The starting design was an antibody Fv, a heavy and a light variable domain, placed against an antitoxin Xre/MbcA/ParS-like toxin-binding domain-containing protein from Gammaproteobacteria. Both chains touched the target, mostly through their hypervariable loops. No binding was measured at any stage: the structures and the effects of the edits are all the output of a structure prediction model. Residues are numbered sequentially along each chain, not by an antibody scheme.

Target sequence: MIKLPEELKDLSNSYLGESAWNRFVSNLYSCNATTDELCNIGIPKDMAKAIICKVGPVEHSRRWLGTNIPALSNYKPMEILKNYQDGERVIRAVLMRMP

Starting design: VH: EVQLVQSGAEVKKPGASVKVSCKASGYTFTDFFIYWVRQAPGQGLEWIGEIYPGVGKANFNEKFKSRATLTVDTSTSTAYLELSSLRSEDTAVYYCARSVRHSYWGQGTLVTVSS VL: DIQMTQSPSSLSASVGDRVTITCKASQNIFSLLAWFQQKPGKAPKGLIYSASNLESGVPSRFSGSGSGTDFTLTISSLQPEDFATYYCQQYIDLDWTFGQGTKVEIK

The two are predicted to dock like this:
């Protein structure tokens, strides 16, 4: 795992912690997410639910994972999760901050 | 029932500050962000910022970062927006929301800035 | 900052008409676009997320399409309760932004 890029450190530092993350995920119940396809590509189940509820149906969510995202300083979400230390907290932070 | 009840309308002069309150009930106040959005007369919506009451951490639209302050009082389940150095273009209805997408909004607070 | 431009700014239509509202982003937002309905004196209500996915409880006469920079909200058969202003919103960036709105008036 490589050190987190400097451009992502502010977002990483905005992460509210695991307790807040778990409450956020549990309150997504109004979203009927099917997580299997994202889990099959290595996304944790709780994160897969959040991605589908915030980004969109599985096909849109798969493309989001592979797209350069302005909220992530134009990094790809899957690149962040796969390659960088603290990548998971970065993706959790951005998902919690989506409307 | 989830309710967000905002403070009453305000009239301010340019250069003053305003503080809008948003009292929440019907849910666990510390479990959800509170978002602040405004709407100038006849105009669209503009995101100001958000705060997570469980931690007290706020995030801001860059446009407002230097003038806006978001706080919470967890003992009264109340969120506050303070906007300083008011200008005439700050005239708007200010909303708090627990969920922008799912219709959990306060009733709005009209802030009028005029000389 | 990503600018969202709606057209038309307003329109008048009869009950039963097909109504089309467009939204254009200043840069590629992929499909990270939401539509909102706002009735006079009320807070906005979410209609559509991810460009084309209806929020729970939204009537099937509402539909959304598009990707990239060009997006459309369609009301297939306008009803009296659809008198409102409609907004698009991008959420690909942390500083999400809204269109200026489209007011739909019923004749």
């Amino acid at each position: 795992m490589i050190k987190l890029p400097e451009e992502l450190k502010d977002l990483s530092n905005s992460y509210l912690g695991e307790s807040a993350w778990n409450r956020f995920v549990s309150n997504l119940y109004s979203c009927n997410a099917t997580t299997d396809e994202l889990c099959n590509i290595g996304i944790p189940k709780d994160m897969a639910k959040a991605i589908i509820c915030k980004v969109g149906p599985v096909e849109h969510s798969r493309r989001w994972l592979g797209t350069n995202i302005p909220a992530l300083s134009n990094y790809k979400p899957m690149e962040i999760l796969k390659n960088y230390q603290d990548g998971e907290r970065v993706i959790r932070a951005v998902l919690m901050r989506m409307p | 029932e989830v309710q967000l009840v905002q403070s009453g309308a305000e009239v301010k002069k340019p250069g003053a500050s305003v503080k809008v309150s948003c009292k929440a009930s019907g849910y666990t106040f510390t479990d959800f962000f509170i978002y602040w959005v405004r709407q100038a007369p006849g105009q669209g919506l503009e995101w100001i910022g958000e705060i997570y009451p469980g931690v007290g951490k706020a995030n801001f639209n860059e446009k407002f970062k230097s003038r806006a302050t978001l706080t919470v009082d967890t003992s009264t389940s109340t969120a506050y927006l303070e906007l300083s150095s008011l200008r005439s273009e700050d005239t708007a209805v200010y909303y708090c929301a627990r969920s922008v997408r799912h219709s959990y909004w306060g009733q709005g607070t009209l802030v009028t800035v005029s000389s | 900052d990503i600018q969202m431009t709606q057209s038309p700014s307003s329109l008048s239509a009869s009950v039963g008409d097909r109504v089309t509202i467009t939204c254009k982003a200043s840069q590629n937002i992929f499909s990270l676009l939401a539509w909102f309905q706002q009735k006079p004196g009320k807070a906005p209500k979410g209609l559509i997320y991810s460009a084309s996915n209806l929020e729970s409880g939204v009537p099937s006469r509402f539909s959304g399409s598009g990707s990239g920079t060009d997006f459309t909200l369609t009301i297939s058969s306008l009803q009296p309760e659809d008198f409102a202003t409609y907004y698009c919103q991008q959420y690909i960036d942390l500083d999400w932004t809204f269109g200026q709105g489209t007011k739909v008036e019923i004749k």

The heavy chain covered one side of the site. In its first loop, Asp31 formed a salt bridge with target Arg23, Phe32 lay against target Asn27, and Phe33 sat on target Leu16 and Met96. In the second loop, Glu50 paired with target Arg97, Tyr52 covered target Leu16 and Ala20, and the Lys57 side chain hydrogen-bonded to the backbone of target Asn13. Arg101, in the third loop, reached the backbone of target Cys53.

The light chain took the other side. Phe30 and Leu32, in its first loop, met target His60, Arg63, Trp64 and Val55. Its third loop, residues 91 to 96, ran along target Ile69, Pro70, Ala71 and Pro99, with a backbone-to-backbone hydrogen bond between Ile92 and target Ala71.

The first variant combined heavy Lys57Ser with light Leu94Gln, and computed binding went down sharply, so the starting design remained the running best. Lys57 had bonded to the backbone of target Asn13 and lain along target Leu16; Leu94 had covered target Ala71 and Arg97. The model found no trustworthy placement for the variant, so its new contacts cannot be read. Serine is probably too short to replace lysine's reach, but the two edits were not separated.

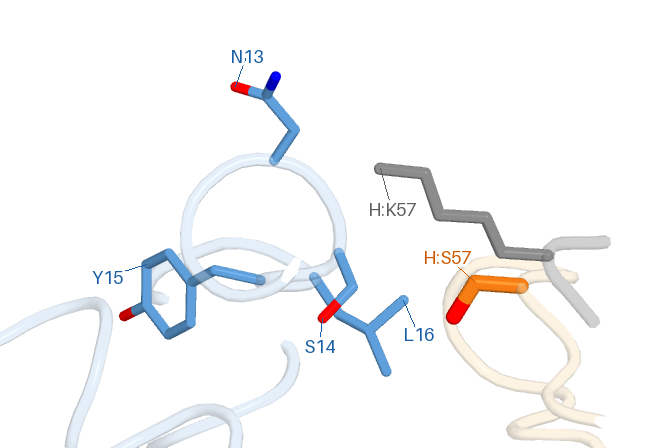
Heavy Lys57Ser laid onto the earlier design's pose, with the old side chain in gray, the new one in orange and target Asn13, Ser14, Tyr15 and Leu16 in blue. These views use one predicted model apiece and draw its polar contacts as dashes; the text counts only contacts that most of the models share.

Heavy Tyr52Phe, heavy Arg101Lys and light Asp93Leu came together in the next variant. Computed binding again fell a long way, and none of the three was kept. Tyr52 had rested on target Leu16 and Ala20, Arg101 had bonded to the backbone of target Cys53 and touched target Pro99, and Asp93 had lain against target Pro70. With no reliable pose to compare, the contacts do not show which edit did the harm.

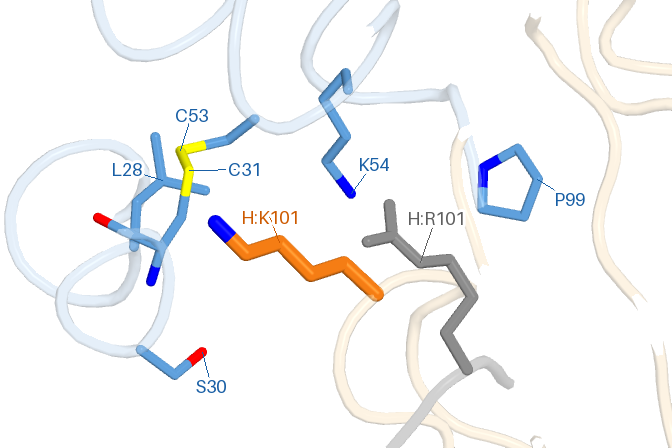
Heavy Arg101Lys laid onto the earlier design's pose, with target Leu28, Ser30, Cys31, Cys53, Lys54 and Pro99.

Next, heavy Arg101Lys was paired with light Tyr91Phe, and computed binding stayed about level; the running best was not replaced. Lys101 lost both the hydrogen bond to target Cys53 and the contact with target Pro99. Phe91, in the third light loop, held on to target Pro99 and added target Met98. Elsewhere, light Ser31 gained a hydrogen bond to target His60 while light Ser50 lost its bond to the backbone of target Val55. These gains and losses may have roughly cancelled. Arg101Lys was therefore tolerated here, which makes it a less likely sole cause of the preceding drop.

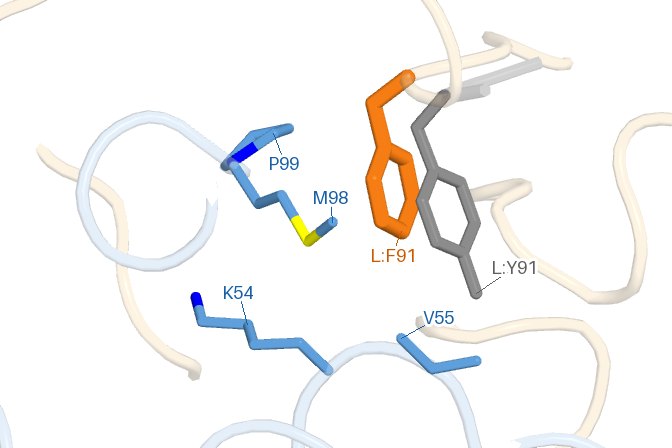
Light Tyr91Phe, with target Lys54, Val55, Met98 and Pro99.

A variant with the single edit heavy Phe33Tyr left computed binding essentially unchanged, and the edit was not carried forward. Position 33 is in the first heavy loop. Tyrosine kept phenylalanine's contacts with target Leu16 and Met96, touched target Arg97 as well, and hydrogen-bonded to the backbone of target Ser14. The whole pose shifted, however, and heavy Tyr52 let go of target Leu16 and Ala20. That loss may have offset what the added hydroxyl brought.

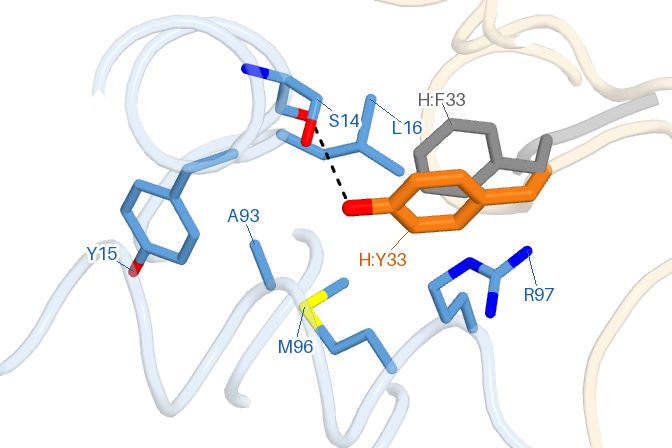
Heavy Phe33Tyr, with the old binder laid onto the new pose and target Ser14, Tyr15, Leu16, Ala93, Met96 and Arg97.

Heavy Tyr52Leu, light Tyr49Leu and light Asp93Tyr made up the following variant, whose computed binding was far below that of the running best. All three were dropped. Before the edits, Tyr52 covered target Leu16 and Ala20, Tyr49 sat on target Gly56 from the light framework, and Asp93 lay beside target Pro70. The prediction gave no dependable pose. Two aromatic side chains had been lost, which may have mattered, but the effects cannot be divided among the edits.

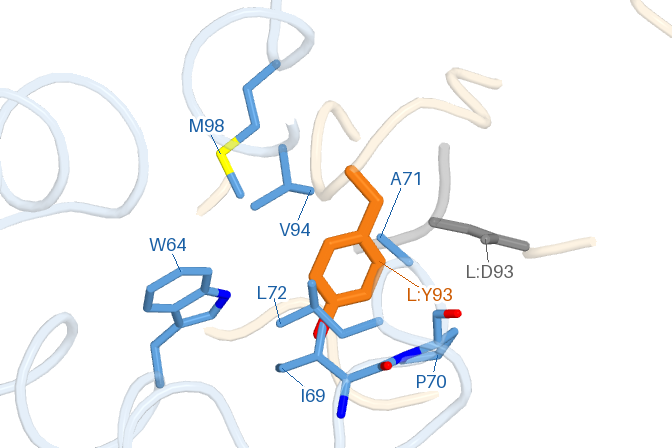
Light Asp93Tyr laid onto the earlier design's pose, with target Trp64, Ile69, Pro70, Ala71, Leu72, Val94 and Met98.

Heavy Phe33Tyr then returned alongside light Ser31Ile and light Ile92Val. Computed binding went up, and all three edits were carried forward in a new running best. Tyr33 kept target Leu16 and Met96 and added target Arg97. In the first light loop, Ser31 had only grazed target His60, whereas Ile31 lay against both His60 and target Val55. Val92 gave up target Ile69 but kept target Pro70 and the backbone bond to target Ala71. The larger greasy surface at light 31 may have helped. Phe33Tyr alone had made no clear difference, but the three edits were not otherwise separated.

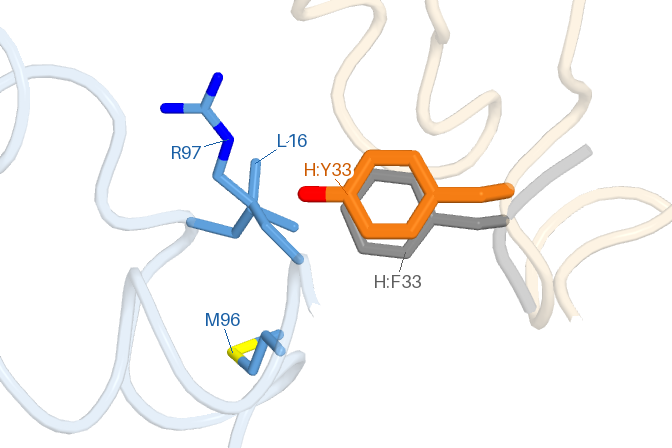
Heavy Phe33Tyr in the variant with light Ser31Ile and Ile92Val, with target Leu16, Met96 and Arg97.

With light Tyr49Trp and light Asp93Phe, computed binding went down plainly, and the running best stood. Position 49 had no steady target contact before or after. Phe93 stayed on target Pro70 and gained target Ala71, yet neighboring Val92 lost both its contact with Pro70 and its backbone bond to Ala71. The bulkier side chain at 93 probably disturbed its own loop, though Tyr49Trp cannot be cleared.

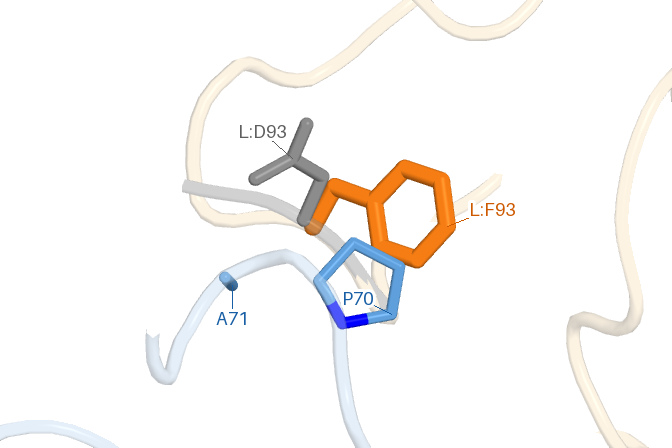
Light Asp93Phe, with target Pro70 and Ala71.

Heavy Glu50Arg was made alone, and computed binding dropped steeply, so glutamate stayed. Glu50, in the second heavy loop, had formed a salt bridge with target Arg97. Arginine replaced that attraction with like charge facing like, the probable reason the model could no longer settle on a confident pose.

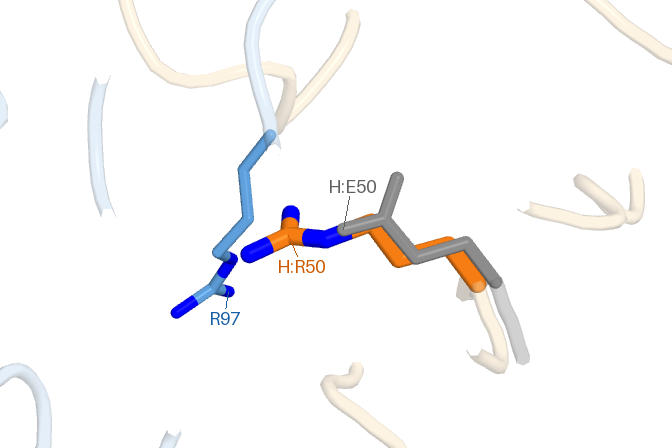
Heavy Glu50Arg laid onto the earlier design's pose, with target Arg97.

The pair heavy Phe32Trp and light Val92Pro brought a large fall in computed binding, and neither edit was kept. Trp32 touched target Asn27 more firmly than Phe32 had, and Pro92 still met target Pro70 and held the backbone bond to target Ala71. Losses appeared elsewhere: heavy Tyr35 left target Pro99, light Phe30 left target Ile69, and light Ile31 left target Val55. The contacts at the edited positions do not explain the size of the fall.

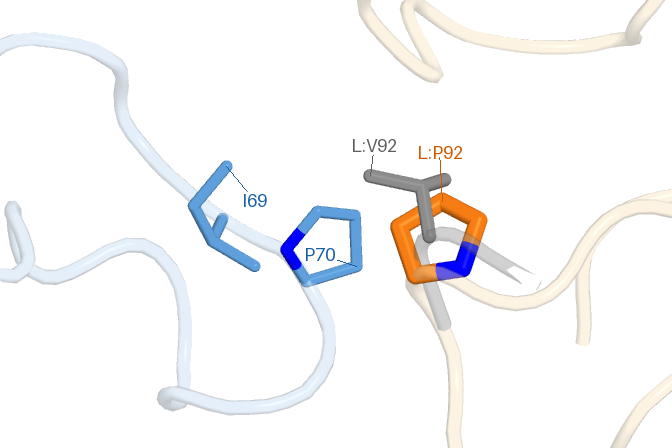
Light Val92Pro, with target Ile69 and Pro70.

Heavy Tyr33Gly, heavy Lys57Asp and heavy Arg101Thr were combined next, and computed binding went down by a wide margin; the running best was unchanged. Tyr33 had covered target Leu16, Met96 and Arg97. Lys57 had bonded to the backbone of target Asn13 and lain on target Ser14 and Leu16, while Arg101 had touched target Tyr29. No pose could be relied on afterward. Glycine has no side chain to cover what tyrosine covered, a likely part of the loss, but the share of each edit is unknown.

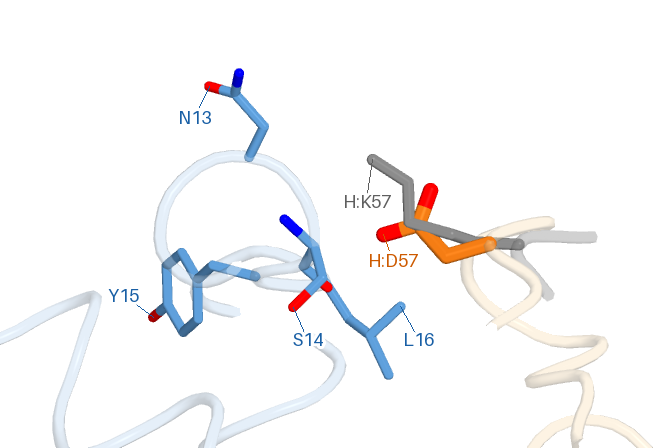
Heavy Lys57Asp laid onto the earlier design's pose, with target Asn13, Ser14, Tyr15 and Leu16.

Heavy Phe32Tyr, light Leu32Gln and light Leu94Phe followed as a set. Computed binding fell heavily, and the set was discarded. Tyr32 kept only a faint touch on target Asn27, much as Phe32 had. Phe94 gained target Leu11 and Val94 beyond the Ala71 and Arg97 that leucine had met. Light Gln32, by contrast, lost target Val55 and made only marginal contact with target Trp64 and Met98. A polar side chain probably suited that greasy spot poorly, though the edits were not tested apart.

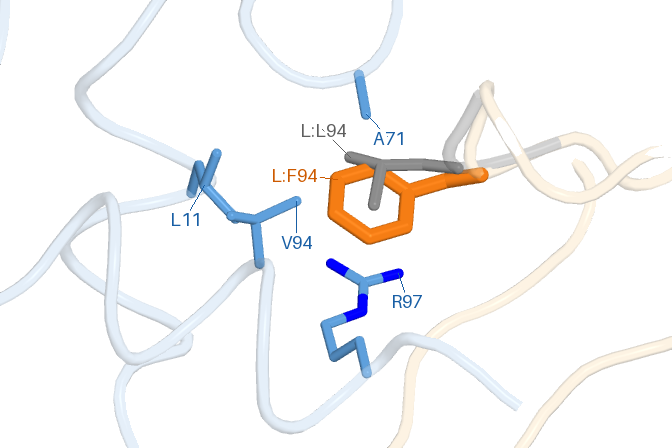
Light Leu94Phe, with target Leu11, Ala71, Val94 and Arg97.

For heavy Tyr33Val with light Leu32Val, the computed binding was again much lower, and both were rejected. Val33 kept target Arg97 but lost target Leu16 and Met96. Light Val32 lost target Val55 and found nothing steady in its place. Valine is smaller than either residue it replaced, which probably left both spots underfilled.

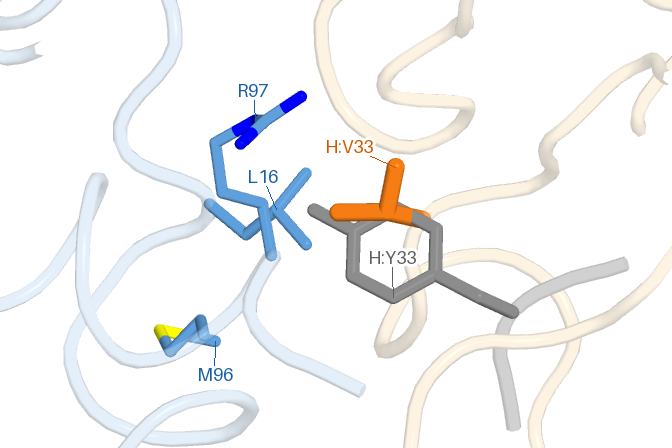
Heavy Tyr33Val, with target Leu16, Met96 and Arg97.

Heavy Ser99Leu and heavy His102Lys, both in the third heavy loop, sent computed binding up and were carried forward together. Neither original residue had a steady target contact. Leu99 now lay against target Pro99, a greasy side chain meeting a greasy surface, while Lys102 still touched nothing consistently. The new contact makes leucine the likelier contributor, but neither edit was tried alone.

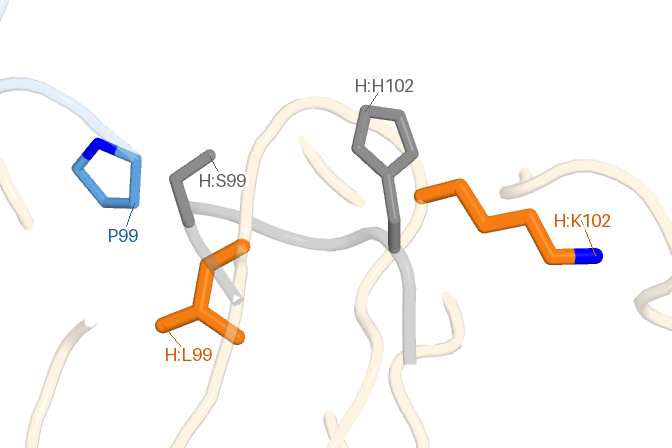
Heavy Ser99Leu and His102Lys, with target Pro99.

In the variant with heavy Phe32Asp and light Leu32Met, computed binding was clearly down, and the running best was retained. Asp32 lost the contact with target Asn27. Light Met32 kept target Val55 and even added target Met98, but heavy Tyr35 lost its hydrogen bond to the backbone of target Arg97, and light Val92 left target Pro70. Losing the aromatic ring at heavy 32 is a plausible cause, not an isolated one.

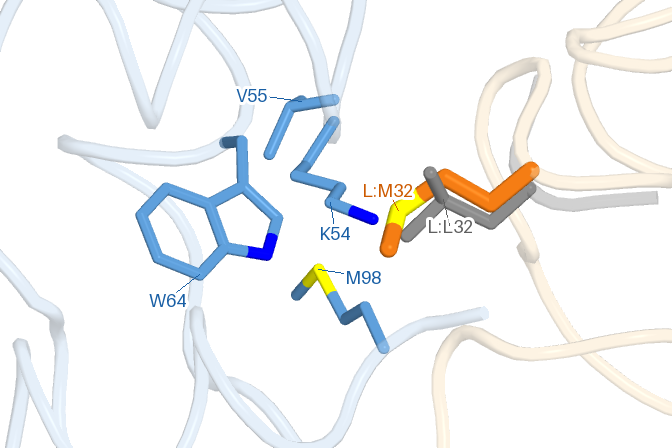
Light Leu32Met, with target Lys54, Val55, Trp64 and Met98.

Heavy Phe32Lys, a lone edit, took computed binding far down, and phenylalanine stayed. Its ring had rested on target Asn27; lysine only grazed that residue. A flexible, charged chain was probably a poor substitute for a flat aromatic one here.

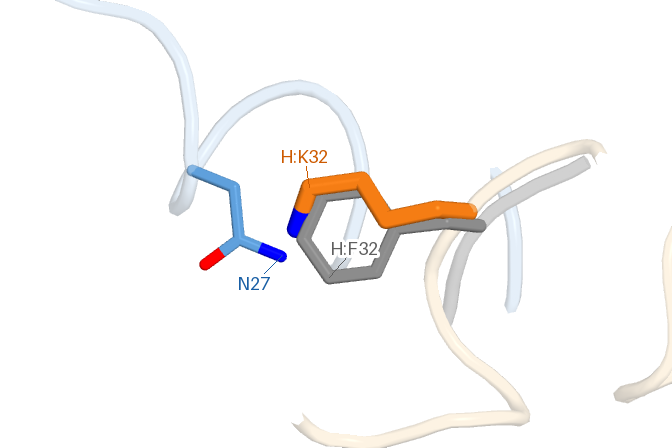
Heavy Phe32Lys, with target Asn27.

Light Phe30Ile, also made alone, moved computed binding up, and isoleucine joined the running best. In the first light loop, Ile30 kept target Arg63, Trp64 and Thr67 but gave up target Ile69. Light Val92 picked up Ile69 instead, light Leu32 added target Met98, and light Ser50 bonded to the backbone of target Val55. The smaller side chain may have let its neighbors settle closer.

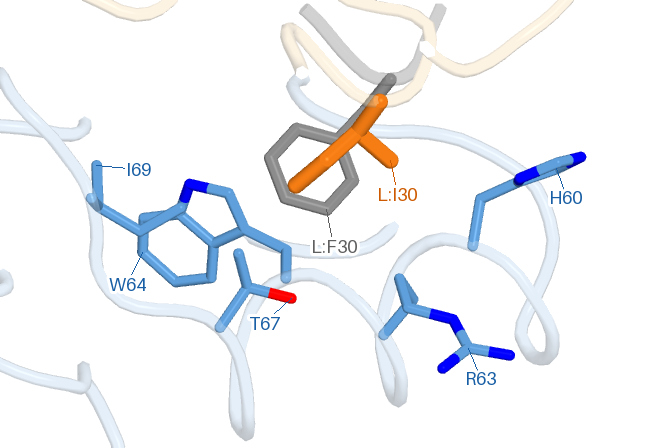
Light Phe30Ile, with target His60, Arg63, Trp64, Thr67 and Ile69.

That variant was the overall best, with computed binding far above that of the starting design. It carried heavy Phe33Tyr, Ser99Leu and His102Lys, and light Phe30Ile, Ser31Ile and Ile92Val.

Final design: VH: EVQLVQSGAEVKKPGASVKVSCKASGYTFTDFYIYWVRQAPGQGLEWIGEIYPGVGKANFNEKFKSRATLTVDTSTSTAYLELSSLRSEDTAVYYCARLVRKSYWGQGTLVTVSS VL: DIQMTQSPSSLSASVGDRVTITCKASQNIIILLAWFQQKPGKAPKGLIYSASNLESGVPSRFSGSGSGTDFTLTISSLQPEDFATYYCQQYVDLDWTFGQGTKVEIK

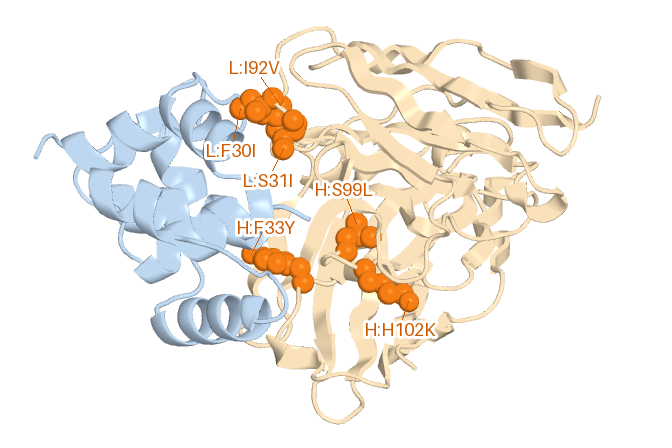
The whole final complex, with the target in pale blue, the binder in pale orange and the side chains that differ from the start as orange spheres.

Overall, the predictions favored a binder that matched this target's charges on the heavy side and laid compact greasy side chains along the light side. The clearest lessons came from single edits. Heavy 50 needed an acid facing target Arg97, and arginine there was heavily penalized. Heavy 32 favored phenylalanine over lysine beside target Asn27; tryptophan, tyrosine and aspartate also appeared only in losing combinations. Light 30 favored isoleucine over phenylalanine.

Other lessons are less certain because edits came together. At heavy 33, phenylalanine and tyrosine scored alike when compared directly, while glycine and valine appeared only in failures, so an aromatic over target Leu16 and Met96 looked advisable. Lysine at heavy 57 and tyrosine at heavy 52 were best left in place. Leucine at heavy 99 and isoleucine at light 31 arrived with gains and added greasy contacts.

At light 32, leucine outlasted glutamine, valine and methionine; at light 94, it outlasted glutamine and phenylalanine. Light 93 favored keeping aspartate over leucine or a bulky aromatic, and light 92 a small branched residue rather than proline, with its backbone bond to target Ala71 intact. What the predictions advised against was positive charge facing target Arg97, polar or undersized side chains in the greasy spots, and extra bulk in the third light loop.